Designing a minibinder against an archaeal acyl-CoA thioesterase

Target sequence: MARGFGMAIRVRLSETDALGVVYYGQYFSYFDLARLEMLRKAGITLEFLRRRKLGFVAAKAACRYLSSLKFDDKFTVRVEVARLGNASVEYRHTITKGRKRIAEGEVTDVMVKDVGGAAKIPEDIRKRLLRFG

Starting binder, 74 residues: MLESITIEFDPASNDDEARVRVRFTLDGEPYEVVGTARELPSRPAIVAFRDRSGHLVSIAVNPRAARRLRRIRR

Predicted structure:
């Protein structure tokens, strides 16, 4: 069984420099896309969280660049839940083009309340996240 | 493969830039990298460096969210 979630993306021109190479910073946006889509499939939508006065804020992220992507490349970005803390979620990402490894990443989200600091991840949300980890 | 990343802010100036110490484990080995990060009102700080294998690595840190991580004790 494949762990986590994956989605296919095609590099757009606006995501590249003058030579058609994807900006290093753009890779974090690819991680964001995959993570948000995985959360939607888990039923953890922005509306679901807002109704509960909760949210996720990315506290830190890292990306290791193994190769590059160019304009019009088709690639797969994957995400899985690597660790669940009391109020934090650590995600692991990979980006591949066919069999070629492009990048590896990690993102840490913190659950927050509308009015203040960190909030514990409710048990129902925790169970949904565990399905992808 | 990247594993747990701990980021420490070590302010070196009063301007929009601060020194950042990033600790992490990569492939079972510990690393510590010191760099310069811009702490702008609405932007995360980004630090780039090369790992021991020569691969480029970028770390992005949201200062406000990172403070919340420390407050929750994990």
């Amino acid at each position: 069984m494949a762990r986590g979630f994956g989605m296919a993306i095609r590099v757009r021109l606006s995501e590249t420099d003058a030579l058609g190479v994807v900006y290093y910073g753009q890779y974090f946006s690819y991680f964001d896309l995959a993570r948000l889509e995985m959360l939607r499939k888990a039923g953890i939508t922005l509306e679901f969280l807002r109704r509960r006065k909760l949210g996720f804020v990315a506290a830190k992220a890292a990306c290791r660049y193994l190769s590059s992507l160019k304009f019009d490349d088709k690639f797969t970005v994957r995400v899985e839940v690597a660790r669940l803390g009391n109020a934090s979620v650590e995600y692991r990402h990979t980006i591949t083009k066919g069999r070629k490894r492009i990048a590896e990443g990690e993102v840490t989200d913190v659950m927050v309340k509308d009015v203040g600091g960190a909030a514990k991840i409710p048990e129902d949300i925790r169970k949904r996240l565990l399905r992808f980890g | 493969m990247l594993e747990s990343i701990t980021i420490e802010f070590d302010p070196a100036s009063n301007d929009d830039e601060a020194r950042v110490r990033v600790r992490f484990t990569l492939d079972g080995e510990p690393y510590e990298v010191v760099g310069t990060a811009r702490e702008l009102p609405s932007r995360p700080a980004i630090v780039a460096f090369r790992d021991r294998s020569g691969h480029l690595v970028s770390i992005a840190v949201n200062p406000r969210a990172a403070r919340r991580l420390r407050r929750i004790r994990r």

The site is an exposed edge of the target's β-sheet, around A59 to Y65, flanked by its helical residues Y24 and F28. Binder residues 56 to 62 run along this edge, making backbone hydrogen bonds, with the binder's first strand and a helix alongside. All structures and outcomes here come from computation, and none has been measured. Each variant is built on and compared with the best design so far, called the reference. Replacements are always in the binder.

1. What do S42G, A48S and N62G do? Prediction: binding is essentially unchanged, and the starting design remains the reference. Binder positions 42 and 48 make no lasting contact. G62 loses the asparagine's packing against target A59 but keeps the backbone hydrogen bond to it, which needs no side chain. The binder also shifts, gaining a hydrogen bond to target K60 and losing some packing on target R64 and V110.

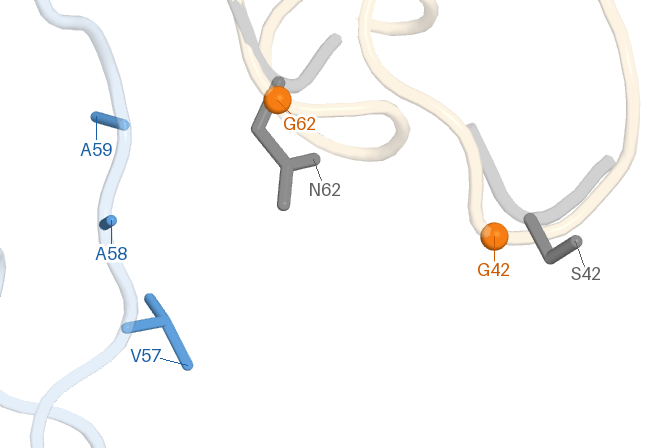
N62G and S42G near target V57, A58 and A59, with old side chains gray, new ones orange and target residues blue. Each close-up shows one of several predicted models, with close polar atoms joined by dashes; only those that persist from model to model count as bonds in the text.

2. How do S58N and A60G fare? Prediction: the variant is less likely to bind, and has no reliable placement on the target. In the reference, binder S58 hydrogen-bonds to target Y65, and both S58 and A60 lie against target F28. Asparagine may fit this spot poorly, while glycine removes a packing methyl group and tends to loosen a strand.

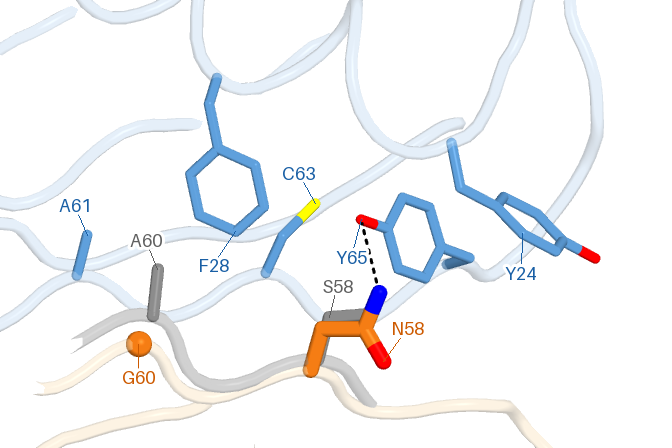
S58N and A60G with target Y24, F28, A61, C63 and Y65.

3. What about S4Y, I7D, V57K and A60L? Prediction: binding is severely impaired, leaving the complex unresolved. Binder I7 and V57 had rested against target K60 and R64, and A60 against target F28. Lysine beside arginine could be repelled, and leucine could crowd F28, but neither is tested alone.

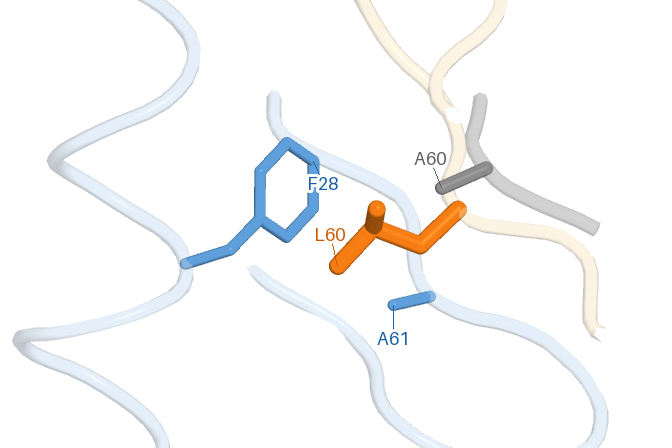
A60L with target F28 and A61.

4. What follows from I59Y and A65V? Prediction: the model finds binding much less likely and offers no dependable arrangement. Binder I59 only grazed target A61 and A62, while A65 sat against target V57 and A59. A tyrosine ring may disturb the pairing strand, or valine, branched close to its backbone, may suit the helix poorly.

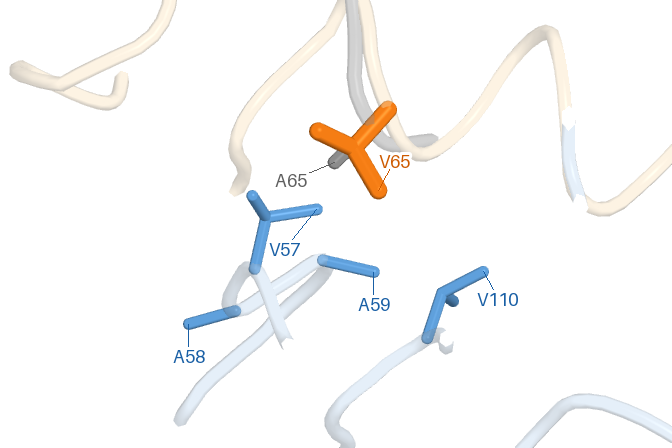
A65V with target V57, A58, A59 and V110.

5. Do I7F, L26F, H55K and R68K make a difference? Prediction: the chance of binding stays about level, so the reference stands. The binder, however, docks differently. Its residue 7 leaves target K60 to lie against F28 and pair with the backbone of A61, while its residues 26, 55 and 68 lose their hold on target R64, L66 and V112. This says little about how these side chains suit the original arrangement.

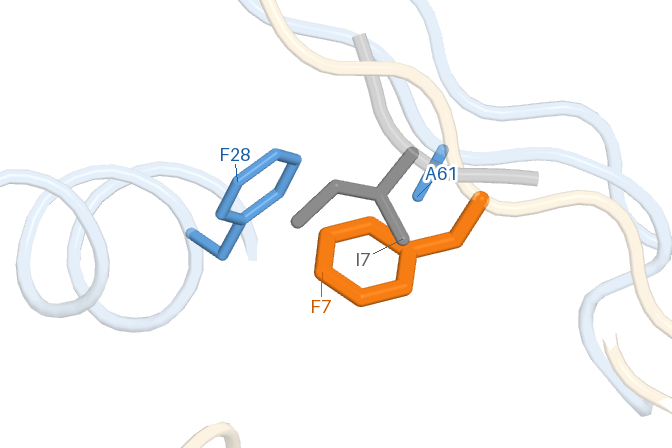
I7F with target F28 and A61, the old binder superimposed on the new pose.

6. What is the effect of L26V and I72L? Prediction: binding neither improves nor suffers appreciably, and the reference is kept. Binder V26 still meets target R64, and L72 still meets target A87 and A118. Both positions seem to accept a similar aliphatic side chain. A new backbone hydrogen bond from binder L2 to target E104 brings no evident benefit.

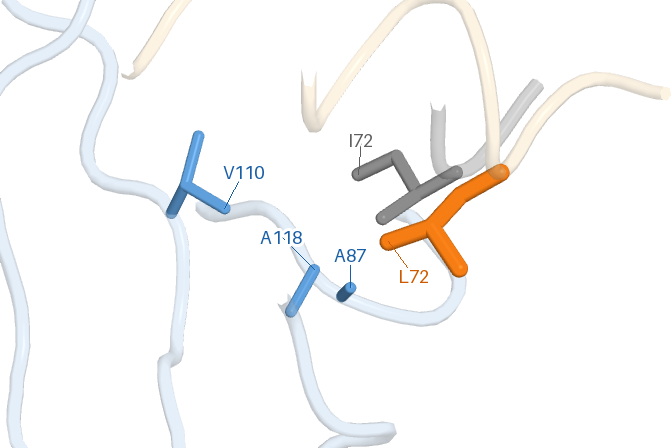
I72L with target A87, V110 and A118.

7. How does the binder take L2P, D51E, L56A and R68K? Prediction: together they impair binding, and no trustworthy complex emerges. D51E and R68K preserve charge, but alanine gives up most of the side chain that binder L56 laid against target Y24 and Y65. Proline also removes a backbone donor where binder L2 touched target A62. Either loss could matter.

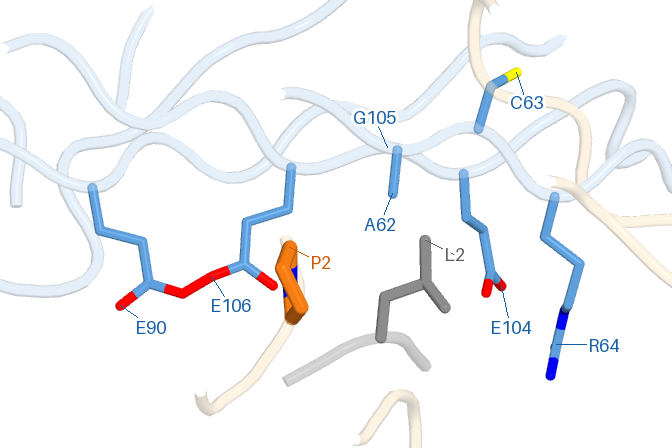
L2P near target A62, R64, E104 and E106, with the variant superimposed on the earlier pose.

8. What happens with S58W and L69V? Prediction: binding becomes less likely, with the binder's position uncertain. Tryptophan is probably too large for the space that binder S58 occupies by target F28 and Y65, and cannot reproduce its hydroxyl bond. Valine also shortens the reach of binder L69 toward target A59 and V110.

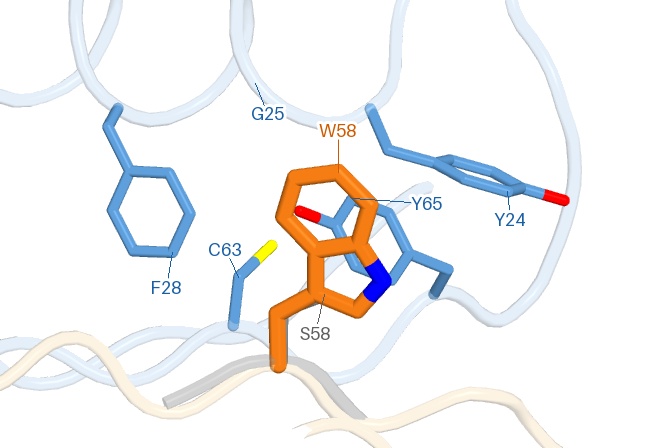
S58W with target Y24, F28, C63 and Y65.

9. And M1I with I72V? Prediction: this pair impairs binding and yields no credible docking. Binder M1 had touched target E104, and I72 had touched target A87 and A118. Both replacements remain hydrophobic, and these peripheral contacts do not readily explain the result.

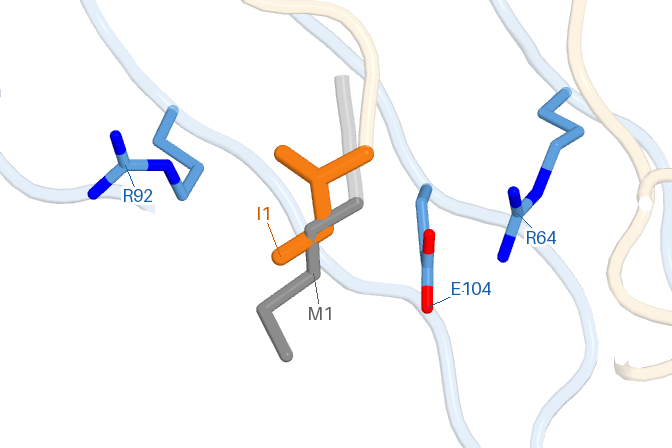
M1I near target R64, R92 and E104, with the variant overlaid on the earlier pose.

10. Where do M1A, L2D, L69K and R74K lead? Prediction: to a design less likely to bind, with no settled position. Charges take the place of binder L2, which lay on target A62, and L69, which lay on target A59 and V110. Such nonpolar surfaces would offer little in return for stripping water from a charge. M1A also trims the side chain that met target E104.

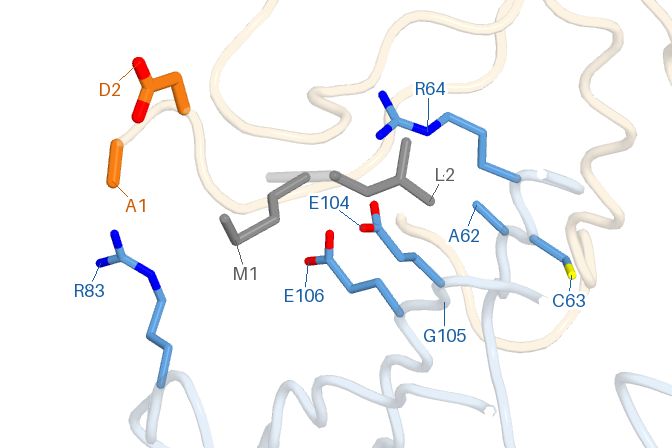
L2D and M1A near target A62, R64, E104 and E106, with the variant placed on the earlier pose.

11. What comes of S4T and N62I? Prediction: binding is impaired, and the model cannot place the binder with confidence. Binder S4 only brushed target E106, whereas N62 bonded to the backbone of target A59. Since glycine was tolerated at 62, losing the amide seems a weaker explanation than forcing a branched side chain into this loop.

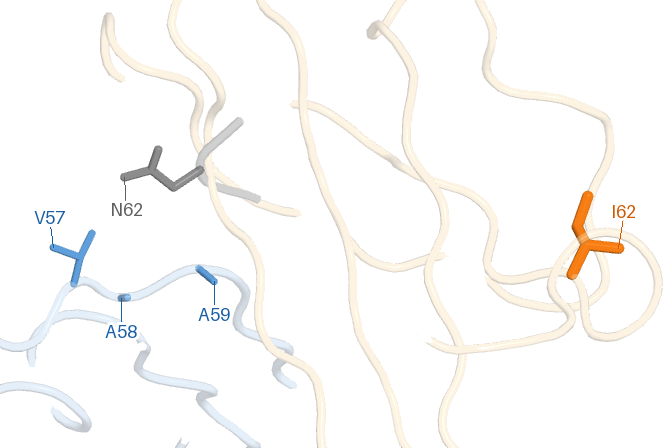
N62I near target V57, A58 and A59, with the variant superimposed on the earlier pose.

12. How do T6Q, L56E, A60L and L69M turn out? Prediction: the variant is less likely to bind and lacks a convincing fit. Glutamate puts a charge where binder L56 covered the rings of target Y24 and Y65, and leucine again adds bulk beside target F28. These look more disruptive than the other replacements, though the blame cannot be divided.

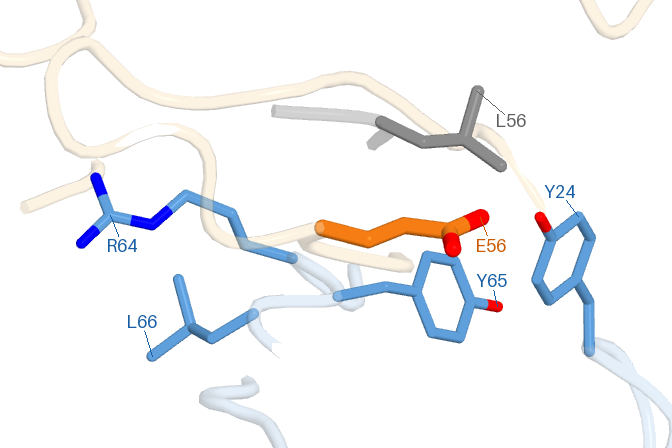
L56E near target Y24, R64, Y65 and L66, with the variant overlaid on the earlier pose.

13. What do I7L and L26F bring? Prediction: binding improves, and this variant becomes the reference. Binder F26 takes over the contact with target R64, where a flat ring can complement arginine. Binder L7 no longer reaches target K60, but L2 now packs against that lysine and forms a backbone hydrogen bond with it. The gain may come from the ring, the resettled first strand, or both.

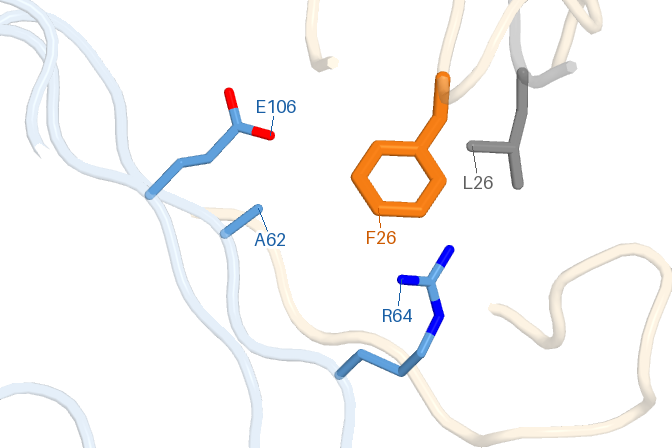
L26F with target A62, R64 and E106, the old binder superimposed on the new pose.

14. What is the result of S4I, D15P and A65M? Prediction: the design is more likely to bind, and all three carry forward into a new reference. Where alanine reached only target A59, binder M65 spans target V57, A59 and V110, plausibly filling out a hydrophobic patch. Binder I4 skims target K60, and P15 makes no lasting contact. Binder E3 also gains a salt bridge to target K60, although I5, L69 and I72 each lose some packing. No single replacement can take the credit.

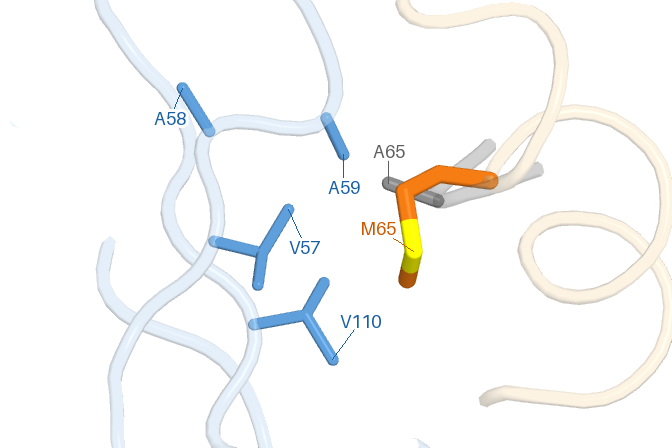
A65M with target V57, A58, A59 and V110.

15. What about H55A, I59M, A60S and N62H? Prediction: they impair binding, so none is kept. Binder S60 and H62 still pair with the target backbone, but A55 no longer reaches target L66, and H62 lacks the asparagine's hydrogen bond to target A58. M59 still touches target A62. Binder E3 trades target K60 for R83, ending up near the like charge of target E90. These small costs may add up.

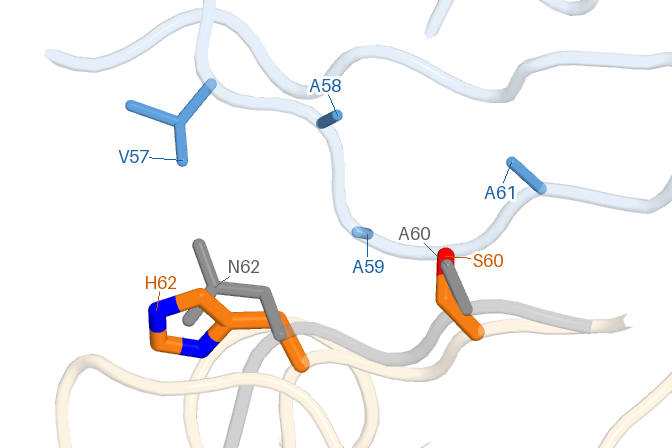
N62H and A60S with target V57, A58, A59 and A61.

16. How does the pair D27F and V57S do? Prediction: binding is less likely than for the reference. Binder F27 touches target R64 but cannot form the aspartate's salt bridge. S57 barely reaches that arginine, and binder F26 moves off it toward target A62. The likely cost is the loss of both charge pairing and cover around R64.

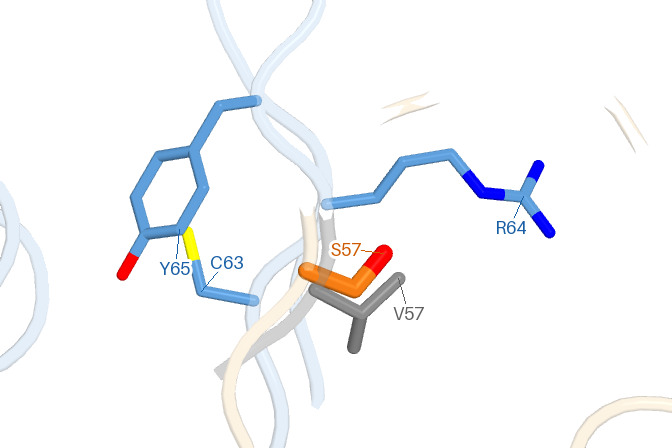
V57S with target C63, R64 and Y65.

17. Do M65L and R74Y matter? Prediction: binding is much the same, and the reference holds. Binder L65 keeps target V57 and A59 while letting go of V110, which suggests that last contact is dispensable. Position 74 has no lasting contact with either side chain.

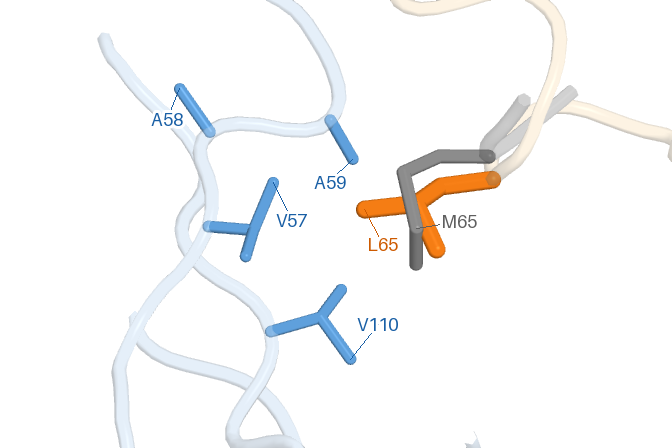
M65L with target V57, A58, A59 and V110.

18. What do D27S, D51M, L56T and I72F produce? Prediction: a design far less likely to bind, with no reliable bound structure. Both binder aspartates that paired with target R64 are gone, and threonine offers less nonpolar surface than leucine to target Y24 and Y65. Weakening these neighboring anchors together could explain the large drop. Binder I72 had made only glancing contact.

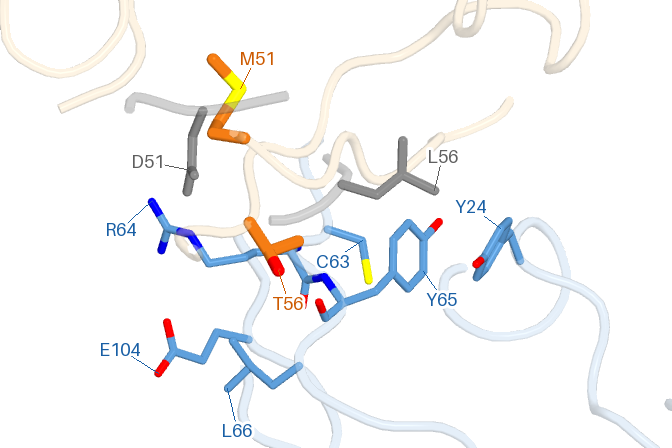
L56T and D51M near target Y24, R64, Y65 and L66, with the variant placed on the earlier pose.

19. What is the effect of L40P, R43S, A45V and N62S? Prediction: binding improves greatly, making this the reference. Only position 62 steadily touches the target. Serine keeps the backbone pairing and packing with target A59 and adds a hydrogen bond to its backbone, replacing the asparagine's bond to A58. Binder F26 now also covers target A62, and M65 exchanges target V110 for K60. The short hydroxyl side chain may fit the strand edge better, though the other replacements could help by shaping the binder's fold.

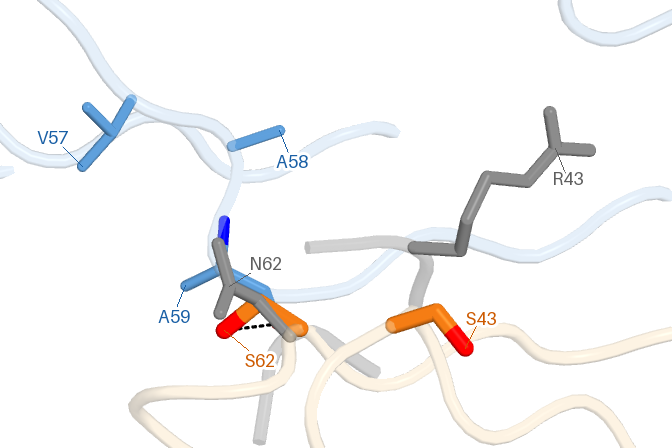
N62S and R43S with target V57, A58 and A59.

Variant 19 is the best overall. The model places it confidently and finds it far more likely to bind than the starting design. It carries S4I, I7L, D15P, L26F, L40P, R43S, A45V, N62S and A65M.

Final sequence: MLEIITLEFDPASNPDEARVRVRFTFDGEPYEVVGTAREPPSSPVIVAFRDRSGHLVSIAVSPRMARRLRRIRR

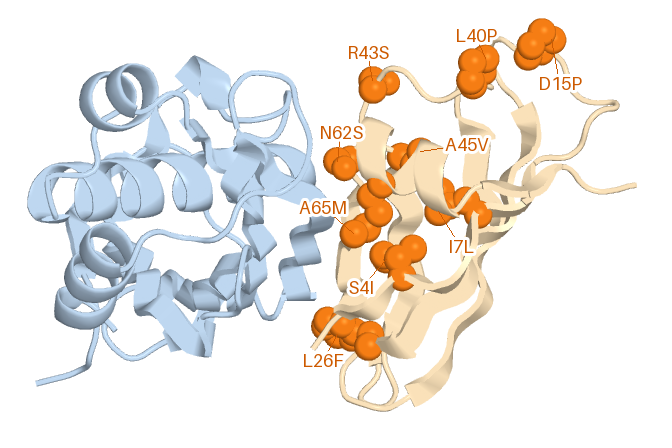
The final complex, with the target pale blue, the binder pale orange and side chains that differ from the start as orange spheres.

What does this target want from a binder? The predictions favor a strand whose residues 56, 58, 60 and 62 pair with the backbone of target Y65, C63, A61 and A59. Along it, they favor leucine at 56 against target Y24 and Y65, serine at 58 beside target F28 and Y65, alanine at 60, and a small residue at 62, with serine in the best design.

Around target R64, they favor binder D27 and D51 for charge pairing, with F26, V57 and H55 for packing. Binder L2 and E3 engage target K60, and methionine or leucine at binder 65 covers target A59.

Designs are predicted to fare worse when they lose the acids facing target R64, shrink or charge binder 56, enlarge 58 or 60, put isoleucine or histidine at 62, or place charges at 2 and 69. Every variant combines replacements, so these preferences for individual positions remain inferences.